The target is the protein component of ribonuclease P from Bacillota: MTFIKGLRLNKEFAEVYNKGGSVVNRFLVLYYLPKDQEYTRVGFSVGKKFGNAVKRNRMKRILREICRLHMKQINKGFNCIIIARPRGAGENYQTIEKSFLKLADKARLLRKEMLDCEIPSDSGDPVLS

The starting design is a 64-residue minibinder: DDRLREAIRAFRAAQQDIRAKFREFERREGDRPDDPERDREFERAFERFIDALIDVVDALFDLL

The two are predicted to dock like this:
């Protein structure tokens, strides 16, 4: 339950933006940077165009909860930043959760189960990208 | 699309500013705990970068 930590320093945010890769979908942008560490750090950003402070804080809370609930499925060894697009301001938790999981999968941040006995090698190691 | 081109220019400028801030962090020796203005400068640059990024992404999705 301690695999996920928050980004702490402006330097860490800057490094992810400068060196990391990114993926985007309808509601979210995800920046990710591999790190040689035994945990993953996650930061959240919701810009002014998203809405007022109440709406922005609600979205940050939703994203925090999604990461907390899925922490065992998120690979360790990354620094990540999750950005909420204004397009998601009216969306419910389940919609944002689905959006996050699709993005995390694109970035290869999701833990894969070992399927040694069930999947032929031509289906491959279960990489969901 | 003029909106997309303007958004890309703004994004590239904000991106360069963030990269400059990152290079400053790398050059400065780490023990300057009383430099809160550097933190505020980065936070302002980061806000501009996020706003510009969102504008680019919005413009791109409007074309799809």
């Amino acid at each position: 339950m301690t695999f996920i930590k928050g980004l702490r320093l402006n330097k860490e945010f800057a490094e992810v933006y400068n060196k990391g890769g990114s993926v985007v979908n309808r509601f979210l942008v995800l920046y990710y940077l591999p790190k040689d560490q035994e945990y993953t750090r996650v930061g959240f950003s919701v810009g002014k165009k998203f809405g007022n402070a109440v709406k922005r804080n609600r979205m940050k809370r939703i994203l925090r909860e999604i990461c907390r609930l899925h922490m065992k499925q998120i690979n360790k060894g990354f620094n990540c930043i999750i950005i909420a697009r204004p397009r998601g301001a009216g969306e419910n938790y389940q919609t944002i959760e689905k959006s996050f999981l699709k993005l995390a999968d694109k970035a290869r941040l999701l833990r894969k189960e070992m399927l040694d006995c069930e999947i032929p090698s031509d289906s491959g190691d279960p990489v969901l990208s | 699309d003029d909106r997309l081109r303007e958004a890309i220019r703004a994004f590239r400028a904000a991106q360069q500013d963030i990269r400059a801030k990152f290079r400053e962090f790398e050059r400065r020796e780490g023990d300057r705990p009383d430099d809160p203005e550097r933190d505020r400068e980065f936070e302002r640059a980061f806000e501009r970068f996020i706003d510009a990024l969102i504008d680019v992404v919005d413009a791109l999705f409007d074309l799809l």

The binder lays two helices across the target. Its first helix and the start of its second meet the target helix running from N10 to K19. The second continues over strand residues Y31, I83 and V24, forming salt bridges with the target's K49 and R85. Every structure and outcome here is computed, and nothing has been measured. Each variant is made from the best design so far, the incumbent.

## Variant 1: F22M

Binder F22, in the first helix, rests against target A14, E15, N18 and K19. The model predicts essentially unaltered binding with F22M, so the incumbent stays. Methionine keeps only A14, while binder I18 picks up target Y17. The ring's broad coverage appears dispensable.

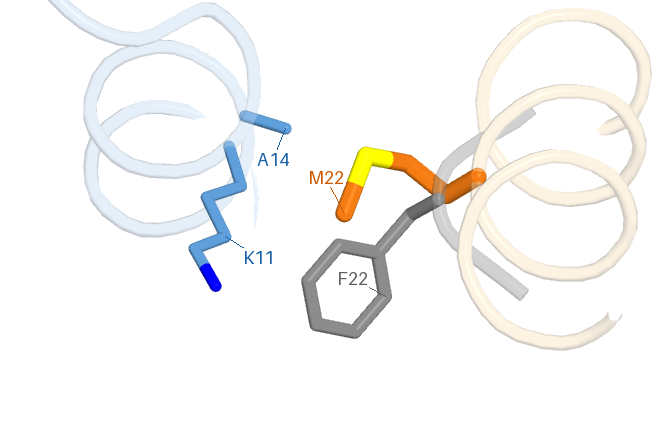
F22M beside target K11 and A14, with the old binder laid onto the new pose, the old side chain gray, the new one orange and target residues blue. These views use one predicted model apiece and draw its polar contacts as dashes; the text follows the consensus of the predictions, so the two can differ.

## Variant 2: D39F

Binder D39, early in the second helix, hydrogen-bonds to target N10, partly through backbone. With D39F, the predicted complex seems more loosely bound, and the edit is dropped. The phenylalanine cannot be placed reliably. Its ring may be too bulky and nonpolar for a spot beside an asparagine.

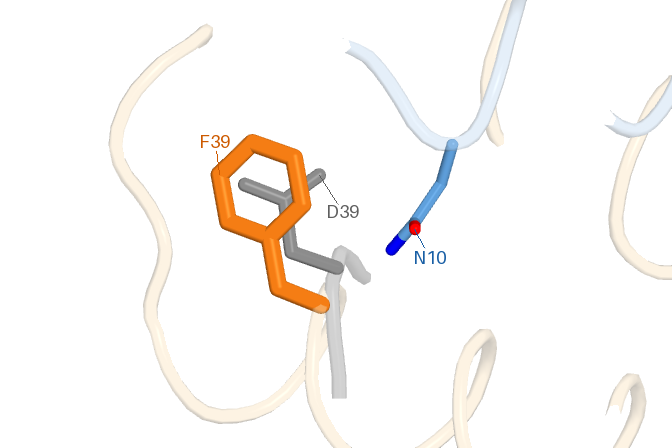
D39F beside target N10.

## Variant 3: F46E

Binder F46, in the second helix, lies against target F13, Y17 and S45. The complex bearing F46E is predicted to be far tighter, and this variant becomes the incumbent. Glutamate still touches Y17 and now hydrogen-bonds to it. Elsewhere, binder I54 gains target R85, and binder D39 loses its backbone bond. A tyrosine offers a hydroxyl as well as a ring, and a carboxylate partner for that hydroxyl probably suits this spot better than nonpolar contact alone.

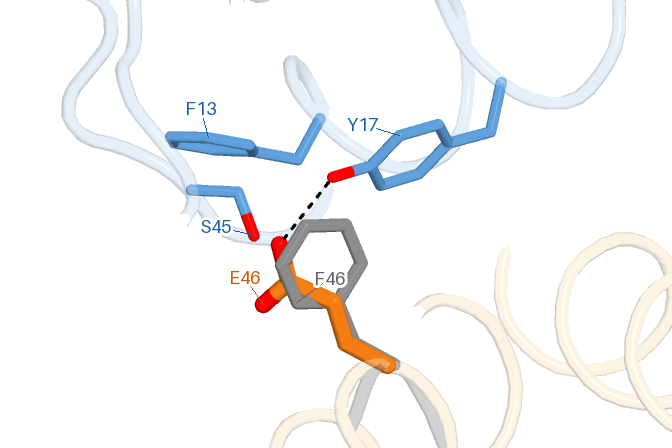
F46E among target F13, Y17 and S45.

## Variant 4: F22N, V57D and D58E

Binder F22 now covers target K11, A14, E15 and K19. In the second helix, V57 touches target V24 and R85, and D58 pairs with R85's charge. The model predicts greatly impaired binding for these edits, and none is kept. N22 touches A14 and N18, D57 takes over the R85 salt bridge, and E58 turns to target R87. Binder F61 loses target V24, N25 and R85. Burying charge in this nonpolar patch may be costly, though no edit is isolated.

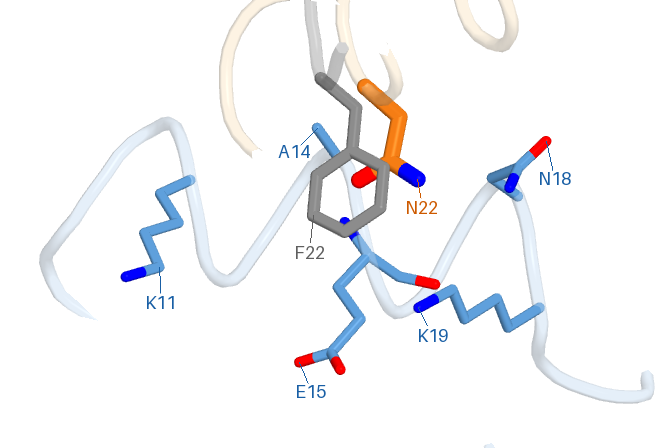
F22N near target K11, A14, E15, N18 and K19.

## Variant 5: F25R

Binder F25, in the first helix, leans on target N10 and K11. With F25R, the modelled complex seems much more loosely bound, so F25 stays. Arginine only grazes those residues, and new contacts at the binder's far end do not compensate. Losing the flat ring and placing positive charge near K11 could both contribute.

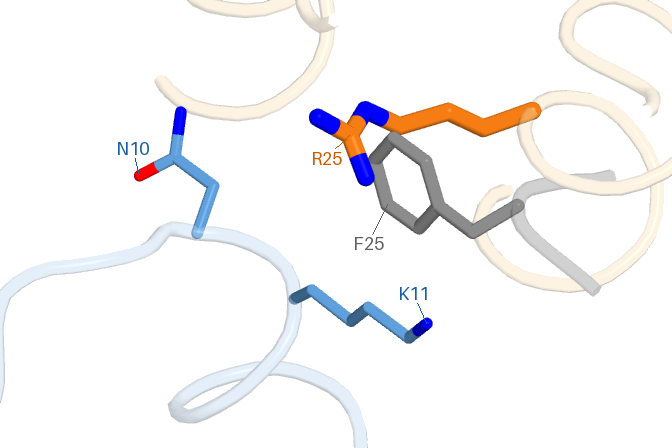
F25R beside target N10 and K11, with the old binder laid onto the new pose.

## Variant 6: L64Q

L64, the binder's last residue, has no lasting contact with the target. The complex bearing L64Q is expected to be tighter than the incumbent's, and the edit is carried forward. Glutamine touches target G124 and hydrogen-bonds to its backbone, which leucine's side chain cannot do. Binder L60 gains target P126, while binder L53 trades target Y31 for L128. The amide plausibly helps hold the target's C-terminal tail against the binder.

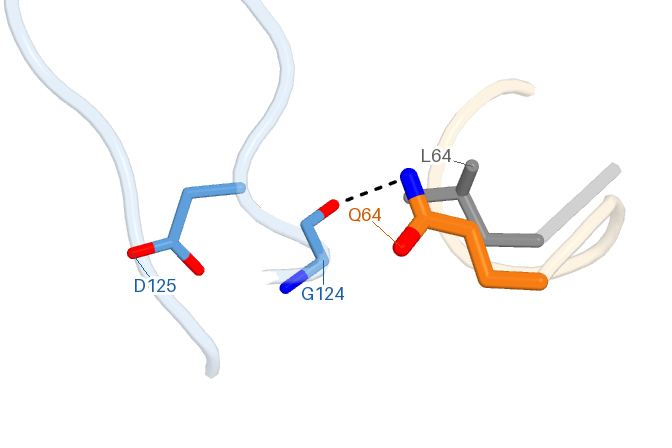
L64Q beside target G124 and D125.

## Variant 7: E29G, D34P and D39A

E29 and D34 sit in the binder's connecting loop without steady target partners, while D39 hydrogen-bonds to target N10. Predicted binding is about unaltered with these edits, and the incumbent stays. The loop positions remain out of contact, and A39 just brushes N10. Unless the edits offset one another, that hydrogen bond matters little, suggesting that D39F suffers from the added ring.

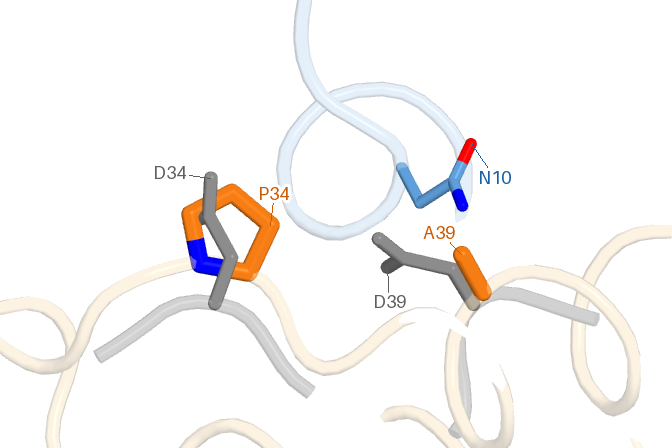
D39A and D34P, with target N10.

## Variant 8: V57I

Binder V57 nestles against target R85 and L128. With V57I, the computed complex seems more loosely bound, and valine is retained. Isoleucine also reaches target V24, but binder F61, a helical turn away, loses target N25, R26 and P126. Even slightly more bulk may dislodge that neighbouring ring.

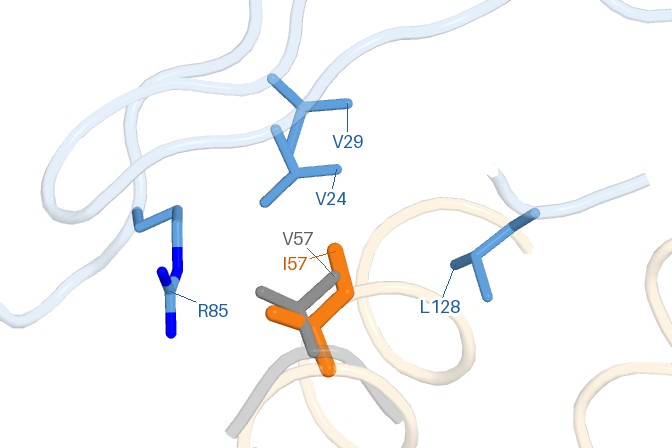
V57I among target V24, V29, R85 and L128.

## Variant 9: E26G

Binder E26, late in the first helix, makes only glancing contact with target K19. The complex bearing E26G is predicted to be looser, so the edit is discarded. Glycine has no steady partner, and binder L60 and F61 lose contact with the target's tail. Those distant changes have no clear explanation, but glycine may weaken the helix and remove an attraction to K19.

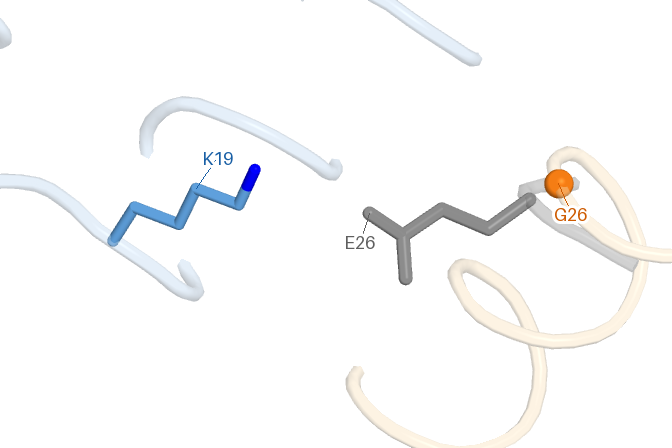
E26G near target K19.

## Variant 10: L53F

Binder L53, midway along the second helix, touches target L128. The model predicts severely impaired binding for L53F, and leucine stays. The ring lies instead on target V24, V29 and Y31, while binder I50 loses target Y17. A larger side chain can touch more yet fit less well, here perhaps by propping the helix away from the strands.

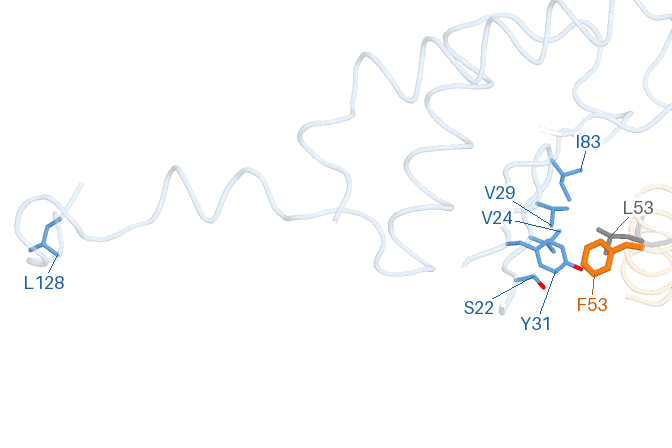
L53F among target S22, V24, V29, Y31, I83 and L128.

## Variant 11: F22G, L53A and F61L

Binder F22 covers target A14, E15, N18 and K19, L53 meets target L128, and F61 spans target N25, R26, R85, D125 and P126. With all three shortened, the predicted complex seems far more loosely bound, and the incumbent stands. Each replacement merely skims the target, and binder Q64 and E47 lose their respective bonds to target G124 and K48. Lost packing is the likely cause, but the cost cannot be divided among the edits.

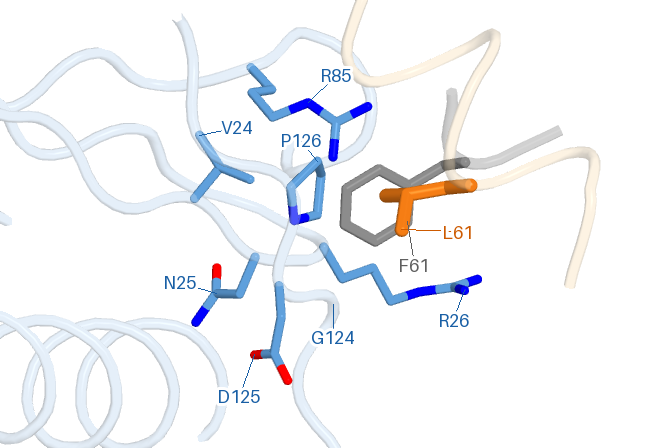
F61L among target V24, N25, R26, R85, G124, D125 and P126.

## Variant 12: F49L

Binder F49, in the second helix, sits against target Y17 and Y31. The modelled complex bearing F49L is likely no different in strength from the incumbent's, which is kept. Leucine holds Y17 but gives up Y31, and some contacts with the target's tail lapse. A smaller nonpolar side chain apparently suffices here.

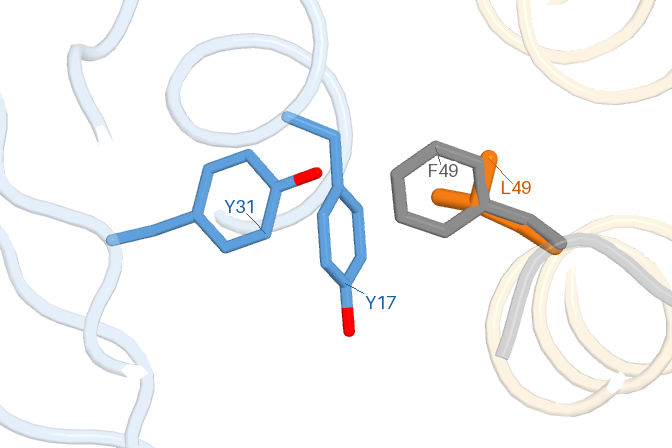
F49L beside target Y17 and Y31.

## Variant 13: E47A, F49Y and D62E

Along the binder's second helix, E47 forms a salt bridge with target K48, F49 touches target Y17 and Y31, and D62 has no regular partner. The model predicts greatly impaired binding, and all three edits are dropped. A47 loses K48, Y49 keeps Y17 and hydrogen-bonds to Y31, and E62 remains unengaged. Binder F22 also shifts its contacts toward Y17. The missing salt bridge or the added hydroxyl could be responsible.

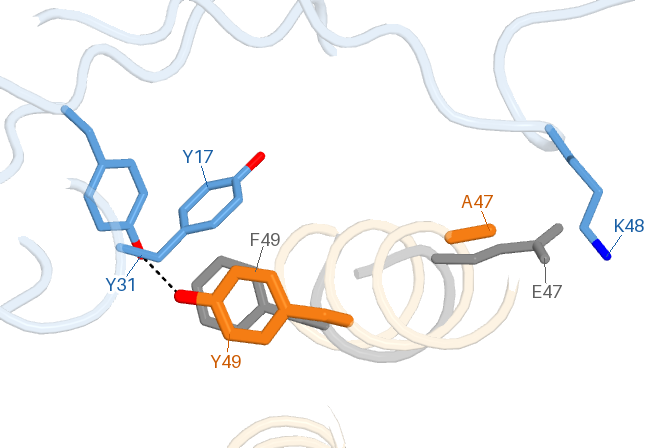
F49Y and E47A with target Y17, Y31 and K48.

## Variant 14: I50T, V56W and D58Q

In the same helix, I50 contacts target Y17 and I83, V56 grazes target L128, and D58 pairs with target R85. With these edits, the computed complex seems more loosely bound, so none is kept. T50 makes only faint contact, W56 settles on L128, and Q58 replaces the salt bridge with a hydrogen bond. Binder E47 also loses target K48. These losses may outweigh whatever tryptophan adds.

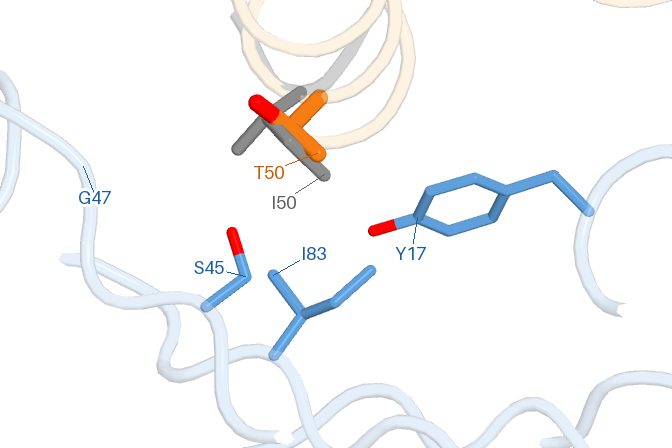
I50T among target Y17, S45, G47 and I83.

## Variant 15: I50S

Here binder I50, lying against target Y17 and I83, changes alone. The complex bearing I50S is predicted to be far looser, and isoleucine stays. Serine loses both partners and scarcely reaches target S45, and a new hydrogen bond from binder E46 to S45 does not make up for it. This spot seems to need nonpolar bulk, consistent with the variant containing threonine.

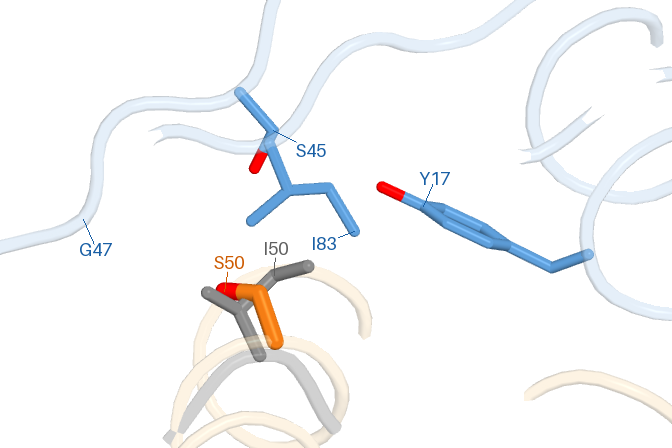
I50S among target Y17, S45, G47 and I83.

## Variant 16: I18M, F22G and V56Y

Binder I18, in the first helix, lightly touches target A14 and Y17, F22 covers target A14, E15, N18 and K19, and V56 brushes target L128. The model predicts improved binding, and all three edits enter the incumbent. M18 lies against A14, Y17 and N18, and both it and binder R19 gain backbone hydrogen bonds with N18. G22 hardly touches the target. Y56 rests on L128 and hydrogen-bonds to target S129, although binder Q64 loses its bond to target G124.

Removing the ring may let methionine settle closer while tyrosine secures the tail, but no edit can take the credit alone. The result does suggest that F22G need not be the culprit in variant 11.

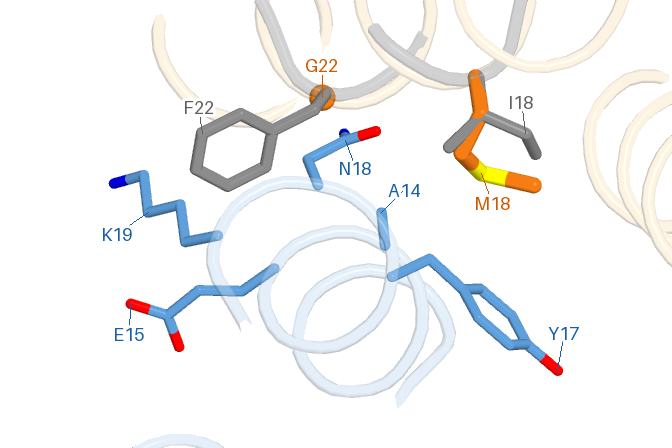
F22G and I18M beside target A14, E15, Y17, N18 and K19.

## Variant 17: E29G

Binder E29, in the connecting loop, has no persistent target contact. With E29G, the predicted complex seems about as tightly bound, and the incumbent stays. Glycine finds no partner either. As variant 7 suggests, this position appears to contribute little to the interface.

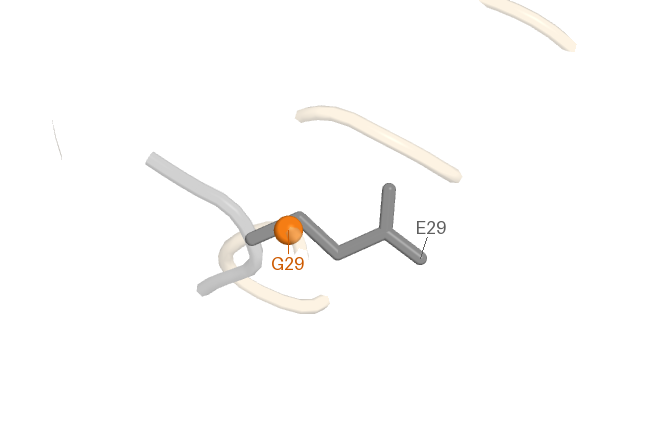
E29G, with no target residue close enough to draw.

## The final design

The best design is variant 16, carrying I18M, F22G, F46E, V56Y and L64Q: DDRLREAIRAFRAAQQDMRAKGREFERREGDRPDDPERDREFERAEERFIDALIDYVDALFDLQ

It is predicted to bind far better than the starting design, and its interface is modelled with confidence.

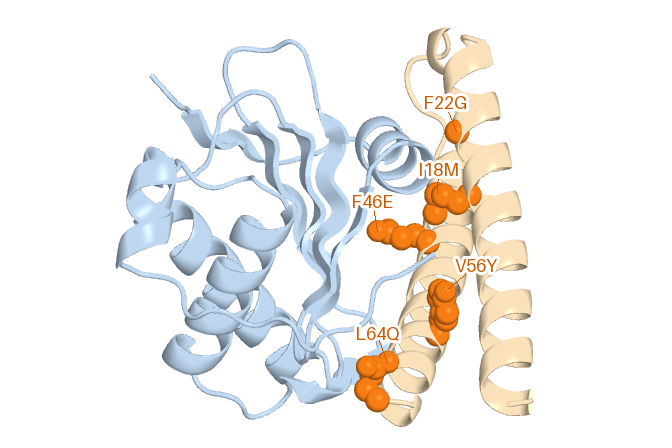
The final complex, with the target pale blue, the binder pale orange and side chains that differ from the start as orange spheres.

## What this target wants

The predictions favor a closely fitted nonpolar core with well-placed polar partners. The clearest gains come from glutamate at binder position 46, hydrogen-bonding to target Y17, and glutamine at 64, near the target's tail. Methionine at 18, glycine at 22 and tyrosine at 56 are favored as a set.

On the binder, the predictions favor a ring at 25, nonpolar bulk at 50, leucine at 53 and compact valine at 57, while 49 accepts phenylalanine or leucine. Binder F61 and the salt bridges from E47 and D58 to target K48 and R85 look worth keeping, though they are altered only alongside other edits. The connecting loop appears tolerant at the positions tried.

The predictions disfavor arginine at 25, glycine at 26, phenylalanine at 39, small polar residues at 50, and extra bulk at 53 or 57, where added contacts come with losses for neighbouring residues.